# Shaping a nanobody against an acidic surface of RelE

An aspartate on a loop of the target was the most distinctive residue of this site: in the starting model, the nanobody surrounded it with aromatic, polar and positively charged side chains. The target was the bacterial addiction module toxin RelE. All structures and effects on binding described here were computed rather than measured, and rest on a predictive model's assessment of the interface.

Target sequence: MGRIQVVMYREEDGSVPFLDWFDDLPEKAQDKCRVRLERLAALGHELRRPEADYLRDNIYELRVRLRNANYRMLYFFHGRAMAVLSHGVVKEHRVPPNEIDRAADRKRQFDRDPTRHTFAED

Starting nanobody: EVQLVESGGGVVQPGGSLRLSCVASRIVSRRGSRAWYRQTPGNQRDWLATIHFSGHTEYADSVKGRFTVSRDNAKNTVYLQMNSLRPEDTALYYCRDTKNDYWGQGTLVTVSS

Residues are numbered sequentially along each chain, without an antibody numbering scheme. That aspartate, target Asp13, met the binder's framework residues Tyr37 and Trp47, along with Thr50 and Arg96 from two of its binding loops, CDR2 and CDR3. The binder's CDR1 and CDR3 faced a target helix carrying Asp20, Asp23 and Asp24, while CDR2 covered target Val16 and Phe119. A script chose the changes, and each candidate was built from the running best.

## 1. Positions 32, 58, 98 and 99

After Gly32→Ser + Glu58→Asp + Thr98→Ser + Lys99→Trp, the modelled interface was plausibly less stable, and the starting design was kept. Binder Glu58 had formed a salt bridge with target Arg10, and binder Lys99 another with target Asp24. Shortening the first side chain and removing the charge of the second may have cost both bridges, but the candidate could not be placed reliably enough to tell.

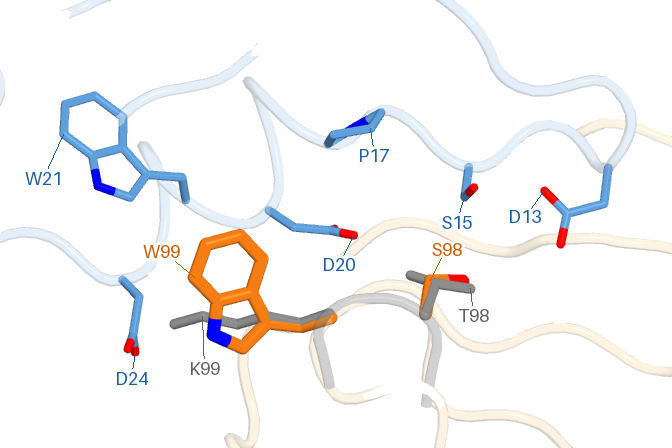
Lys99→Trp and Thr98→Ser near target Ser15, Asp20 and Asp24, with old side chains gray, new ones orange and target residues blue. These views use one predicted model apiece and draw its polar contacts as dashes; the discussion ignores those that don't recur across predictions.

## 2. Positions 56 and 58

With His56→Tyr + Glu58→Ser, the binder was predicted to grip the target worse, and the pair was dropped. In CDR2, His56 had rested against target Phe119, while Glu58 paired with target Arg10. Serine cannot form that salt bridge, but without a dependable pose the loss could not be traced to either change.

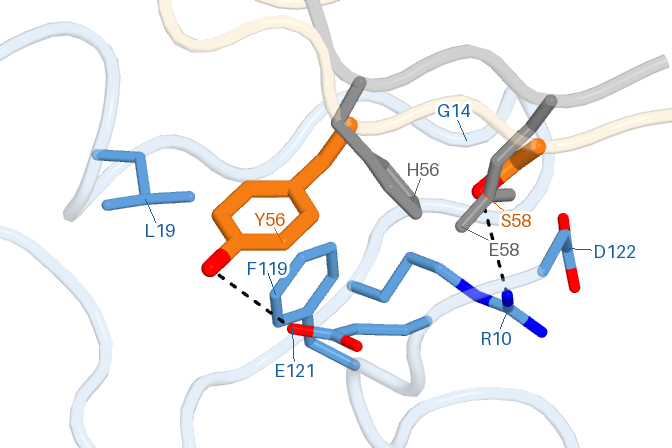
His56→Tyr and Glu58→Ser beside target Arg10, Phe119 and Glu121.

## 3. Positions 33 and 53

Against Ser33→Val + Phe53→Leu, the running best remained by far the better predicted binder. Ser33 in CDR1 had hydrogen-bonded to target Asp20 through both backbone and side chain, whereas Phe53 in CDR2 only grazed target Asp23. The new contacts were uncertain. Valine offers a carboxylate no side-chain hydrogen bond, which is one possible explanation.

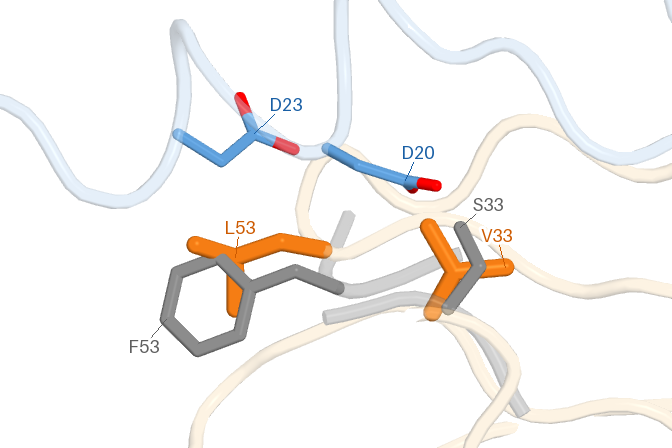
Ser33→Val and Phe53→Leu with target Asp20 and Asp23.

## 4. Positions 31, 50, 96 and 98

The computed interface after Arg31→His + Thr50→Gln + Arg96→Gly + Thr98→Arg was plausibly far less stable, so the running best stood. Binder Arg96 had made a salt bridge with target Asp13, whose backbone was bonded by binder Thr50. The binder's Arg31 and Thr98 had engaged the acidic helix. No clear pose emerged, although glycine necessarily removed the bridge and the longer side chains at 50 and 98 may have crowded the site.

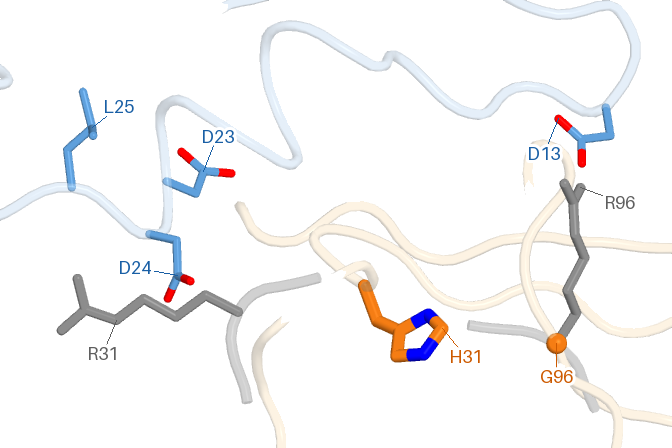
Arg31→His and Arg96→Gly, laid onto the earlier pose, near target Asp13, Asp23 and Asp24.

## 5. Positions 33 and 98

With Ser33→Asn + Thr98→Asn, the expected grip was far worse, and neither change was retained. Both original binder hydroxyls had hydrogen-bonded to target Asp20, and Thr98 also lay against target Ser15. Asparagine can donate hydrogen bonds too, but with a different reach and geometry. The binder's placement was too uncertain to show whether one amide or the combination was responsible.

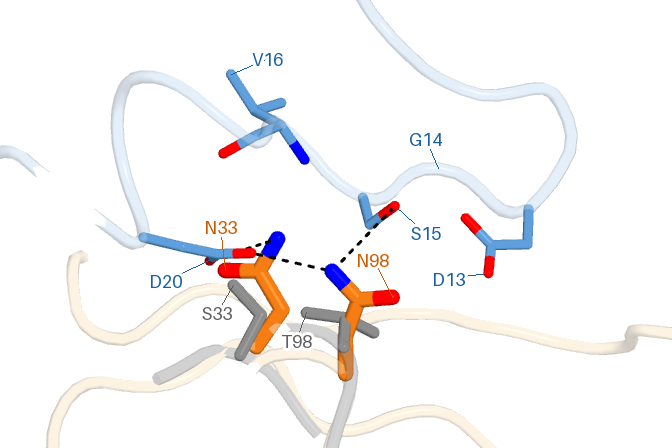
Thr98→Asn and Ser33→Asn around target Ser15, Val16 and Asp20.

## 6. Positions 52 and 58

Once His52→Leu + Glu58→Ser was applied, the running best was far outperformed as a predicted binder, and this candidate replaced it. In CDR2, Leu52 gave up histidine's hydrogen bond to the backbone of target Gly14 but stayed against target Val16 and Phe119. Binder Ser58 merely brushed target Arg10 and Gly14, with the salt bridge gone, and binder Thr50 gained contact with target Ser15.

Leucine probably suited the nonpolar patch better than a polar imidazole did. Ser58 had also appeared in the unsuccessful second candidate, which pointed toward Leu52 without isolating it.

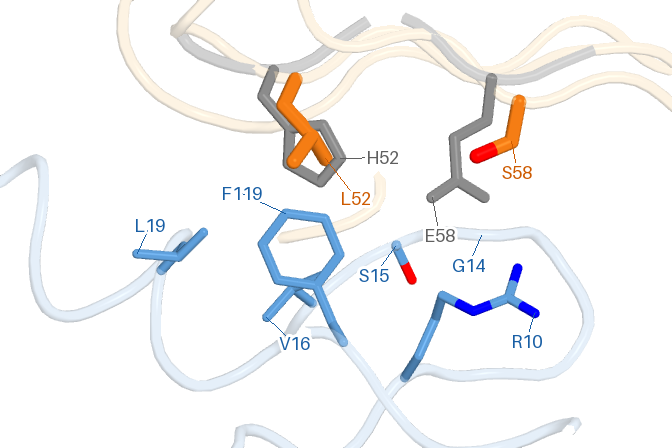
His52→Leu and Glu58→Ser with target Arg10, Gly14, Val16 and Phe119.

## 7. Positions 58 and 98

After Ser58→Leu + Thr98→Ile, the predicted interface was plausibly much less stable, and the changes were discarded. Binder Ser58 had made little contact, but Thr98 in CDR3 had touched target Ser15 and bonded to target Asp20. Isoleucine keeps threonine's branching while losing its hydroxyl, perhaps a poor trade beside an aspartate. There was no trustworthy pose to confirm this.

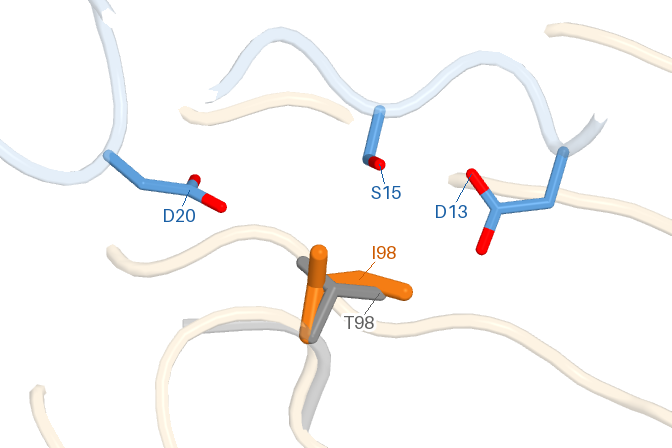
Thr98→Ile, superimposed on the earlier pose, near target Asp13, Ser15 and Asp20.

## 8. Positions 33, 50, 53 and 98

With Ser33→Gly + Thr50→Ala + Phe53→Arg + Thr98→Arg, the modelled grip was far worse, leaving the running best in place. The changes removed binder hydroxyls that had bonded to target Asp20 and the Asp13 backbone, as well as a ring lying on target Asp23. The new arrangement was unresolved, but added positive charge was evidently not enough, even on so acidic a surface.

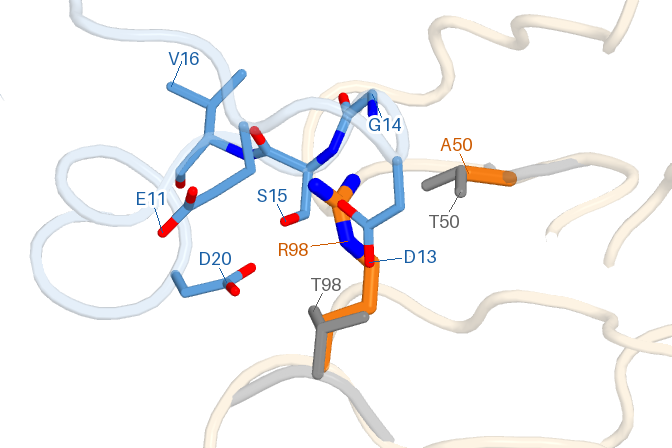
Thr98→Arg and Thr50→Ala, laid onto the earlier pose, beside target Asp13, Ser15 and Asp20.

## 9. Positions 53, 56, 58 and 100

Compared with Phe53→Tyr + His56→Tyr + Ser58→Glu + Asn100→Asp, the running best was predicted to bind much better and was retained. Binder Phe53 and His56 had contacted target Asp23 and Phe119, respectively, while Asn100 in CDR3 had no consistent partner. The added carboxylates may have been repelled by the acidic site, although no reliable contacts were available to test that inference.

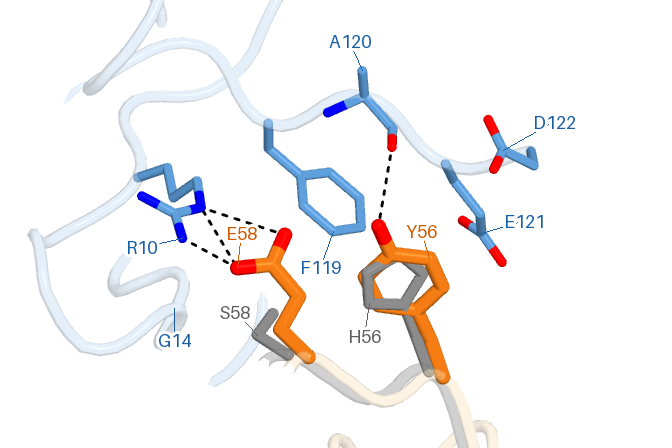
His56→Tyr and Ser58→Glu near target Arg10, Phe119 and Glu121.

## 10. Positions 52 and 58

The modelled interface after Leu52→Gln + Ser58→Glu was plausibly less stable, so Leu52 and Ser58 stayed. Binder Gln52 still touched target Phe119 but lost target Val16, and binder Thr50 lost its contact with target Ser15. Binder Glu58 restored the salt bridge to target Arg10, yet the candidate fell behind. Together with the sixth candidate, this suggested that covering the nonpolar patch mattered more than that charge pair.

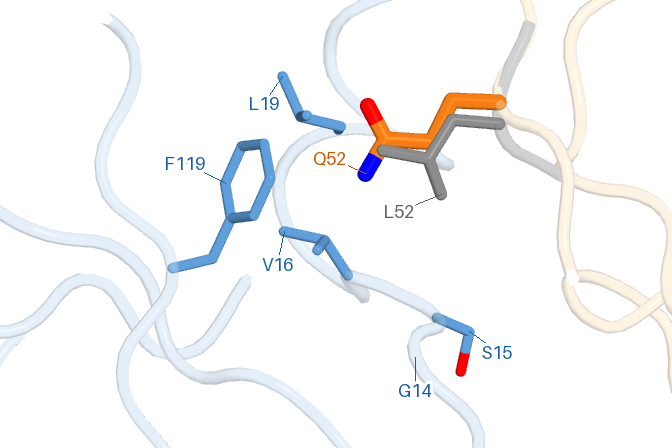
Leu52→Gln with target Val16, Leu19 and Phe119.

## 11. Positions 33 and 53

With Ser33→Asn + Phe53→Tyr, the binder was predicted to grip the target better and became the running best. Binder Asn33 preserved the hydrogen bonds to target Asp20, nestled against target Ser15 and Asp20, and added a bond to the backbone of target Val16. Binder Tyr53 lay on target Asp23 as phenylalanine had, and the backbone of binder Lys99 gained a bond to target Asp20.

The contacts hinted at Asn33 as the contributor, though it was not tested alone. The fifth candidate's loss may therefore have reflected Asn98 or the earlier CDR2 sequence.

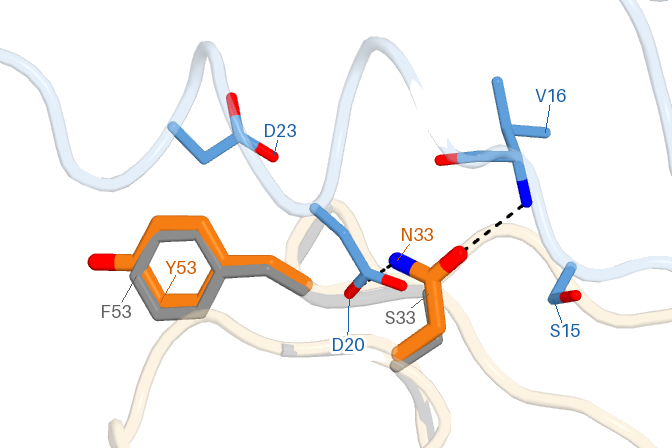
Ser33→Asn and Phe53→Tyr beside target Ser15, Val16, Asp20 and Asp23.

## 12. Positions 33, 52, 56 and 58

Against Asn33→Ser + Leu52→Thr + His56→Arg + Ser58→Glu, the running best remained much the stronger binder in the prediction. Binder Asn33 had bonded to target Val16 and Asp20, while binder Leu52 and His56 shared target Phe119. The candidate found no convincing pose. Because Ser33 had served in earlier designs, suspicion fell on CDR2, where a small, polar threonine might cover the nonpolar patch poorly.

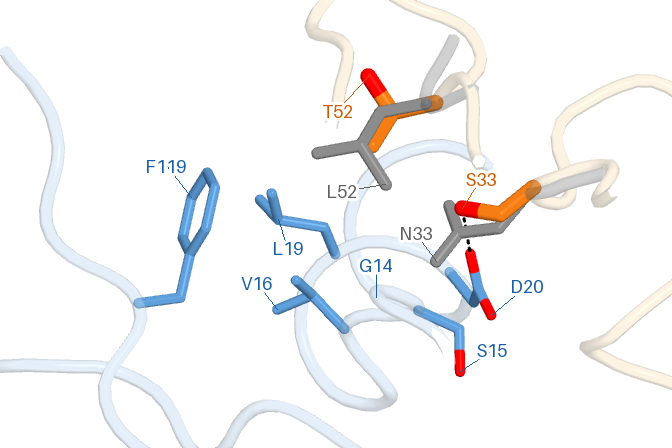
Asn33→Ser and Leu52→Thr near target Val16, Asp20 and Phe119.

## 13. Positions 32 and 33

After Gly32→Arg + Asn33→Asp, the computed interface was plausibly far less stable, and both CDR1 changes were rejected. Gly32 had only skimmed target Asp20, to which Asn33 was hydrogen-bonded. Aspartate at 33 would set one negative charge against another, and arginine may not fit where glycine did. Both explanations remained inferences, since the pose was uncertain.

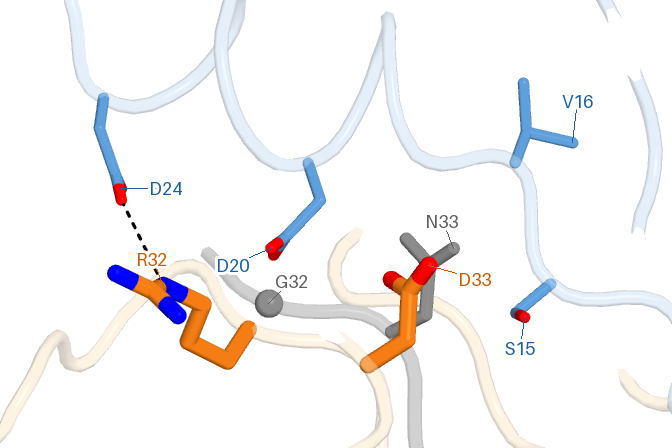
Asn33→Asp and Gly32→Arg with target Ser15, Asp20 and Asp24.

## 14. Positions 96 and 99

With Arg96→His + Lys99→Tyr, the binder was expected to grip far worse, and the running best was unchanged. In CDR3, Arg96 had paired with target Asp13, while Lys99 had paired with target Asp24 and bonded to target Asp20. The new contacts could not be established, but largely neutral rings would be poor substitutes for the cations in those salt bridges.

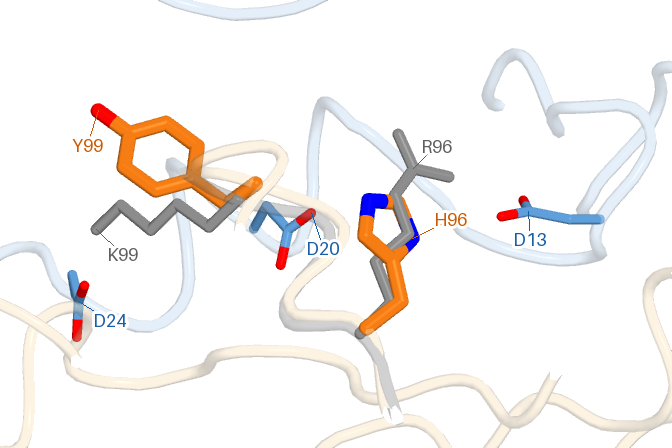
Lys99→Tyr and Arg96→His, overlaid on the earlier pose, near target Asp13, Asp20 and Asp24.

## 15. Positions 29 and 32

Set beside Ser29→His + Gly32→Leu, the running best stayed far ahead as a predicted binder. Ser29 in CDR1 had hydrogen-bonded to target Asp24, and binder Gly32 had sat at the edge of target Asp20. Both replacements added bulk near the helix, and losing glycine may also have restricted the loop's shape. No firm pose was obtained to distinguish these possibilities.

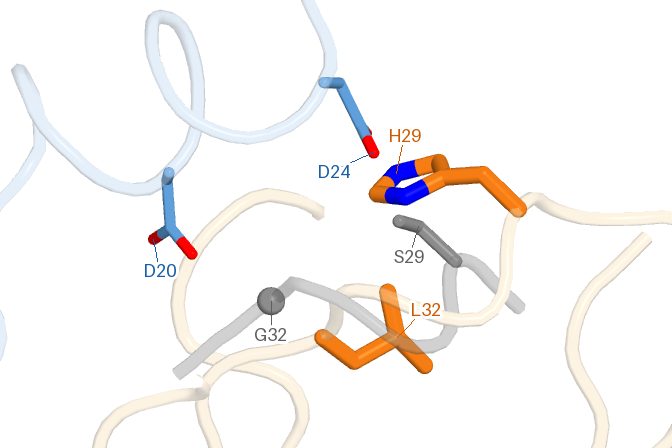
Ser29→His and Gly32→Leu, laid onto the earlier pose, beside target Asp20 and Asp24.

## 16. Positions 31, 33, 54 and 56

The predicted interface after Arg31→Tyr + Asn33→Ser + Ser54→Arg + His56→Tyr was plausibly more stable, and all the changes were carried forward. In CDR2, Ser54 had lacked a steady partner, whereas Arg54 lay against target Leu19 and formed salt bridges with target Asp23 and Glu121. Binder Tyr56 kept the contact with target Phe119 and added a hydrogen bond to target Glu121.

In CDR1, Tyr31 stayed against target Asp23 and Asp24 without arginine's bond to the Asp23 backbone, and Ser33 held target Asp20 but not Val16. Binder Thr50 lost contact with target Gly14, and the backbone of binder Lys99 lost its bond to target Asp20. The wider reach of CDR2 probably outweighed these losses, although no single change was isolated.

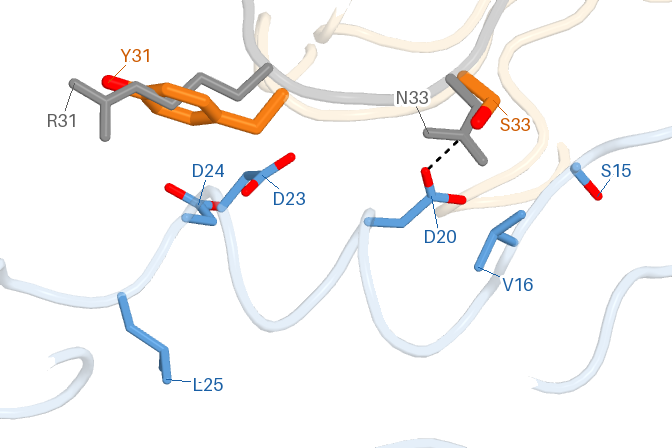
Asn33→Ser and Arg31→Tyr with target Val16, Asp20, Asp23 and Asp24.

## 17. Positions 29, 31, 52 and 99

With Ser29→Asn + Tyr31→Asn + Leu52→Trp + Lys99→Tyr, the computed grip was far worse, and the candidate was set aside. Binder Ser29, Tyr31 and Lys99 had all contacted target Asp24, so its partners were altered together. Tryptophan may also have been too large for leucine's place against target Val16 and Phe119, but the poorly defined complex left the cause open.

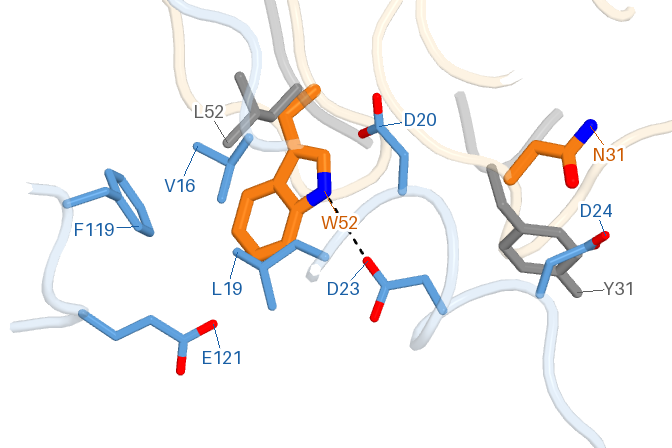
Leu52→Trp and Tyr31→Asn near target Val16, Asp23, Asp24 and Phe119.

## The resulting design and what the predictions favored

The sixteenth candidate was the overall best, with far better predicted binding than the start. Its net changes were Arg31→Tyr + His52→Leu + Phe53→Tyr + Ser54→Arg + His56→Tyr + Glu58→Ser.

Final nanobody: EVQLVESGGGVVQPGGSLRLSCVASRIVSRYGSRAWYRQTPGNQRDWLATILYRGYTSYADSVKGRFTVSRDNAKNTVYLQMNSLRPEDTALYYCRDTKNDYWGQGTLVTVSS

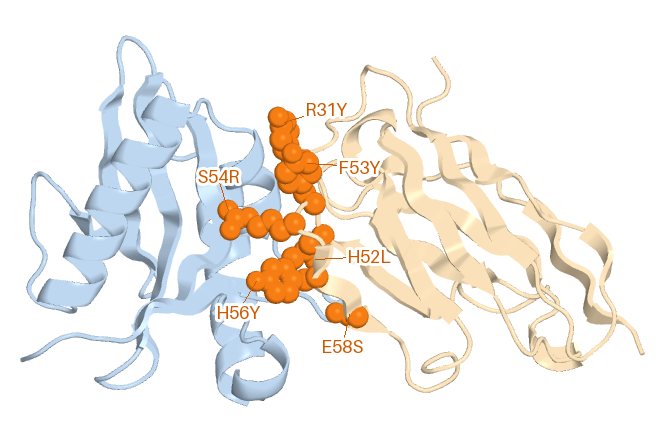
The whole final complex, with the target pale blue, the binder pale orange and side chains that differ from the start as orange spheres.

The predictions favored positive charges placed where they could reach particular carboxylates: binder Arg96 at target Asp13, Lys99 at target Asp24, and Arg54 between target Asp23 and Glu121. Compact polar binder residues supported these pairs, with serine at 29, serine or asparagine at 33, and threonine at 50 and 98. Framework Tyr37 and Trp47 also held target Asp13 but were never varied. At target Val16 and Phe119, the preferred designs carried a medium-sized nonpolar leucine at binder position 52. Tyrosines at 31 and 53 lay along the helix, and another at 56 reached both target Phe119 and Glu121.

The predictions disfavored candidates that removed the CDR3 cations, replaced binder Thr98 or Gly32, exchanged Leu52 for a polar or much larger residue, or added acidic side chains, even one able to pair with target Arg10. Because every candidate combined changes, these preferences describe the likely needs of each position rather than its isolated effect.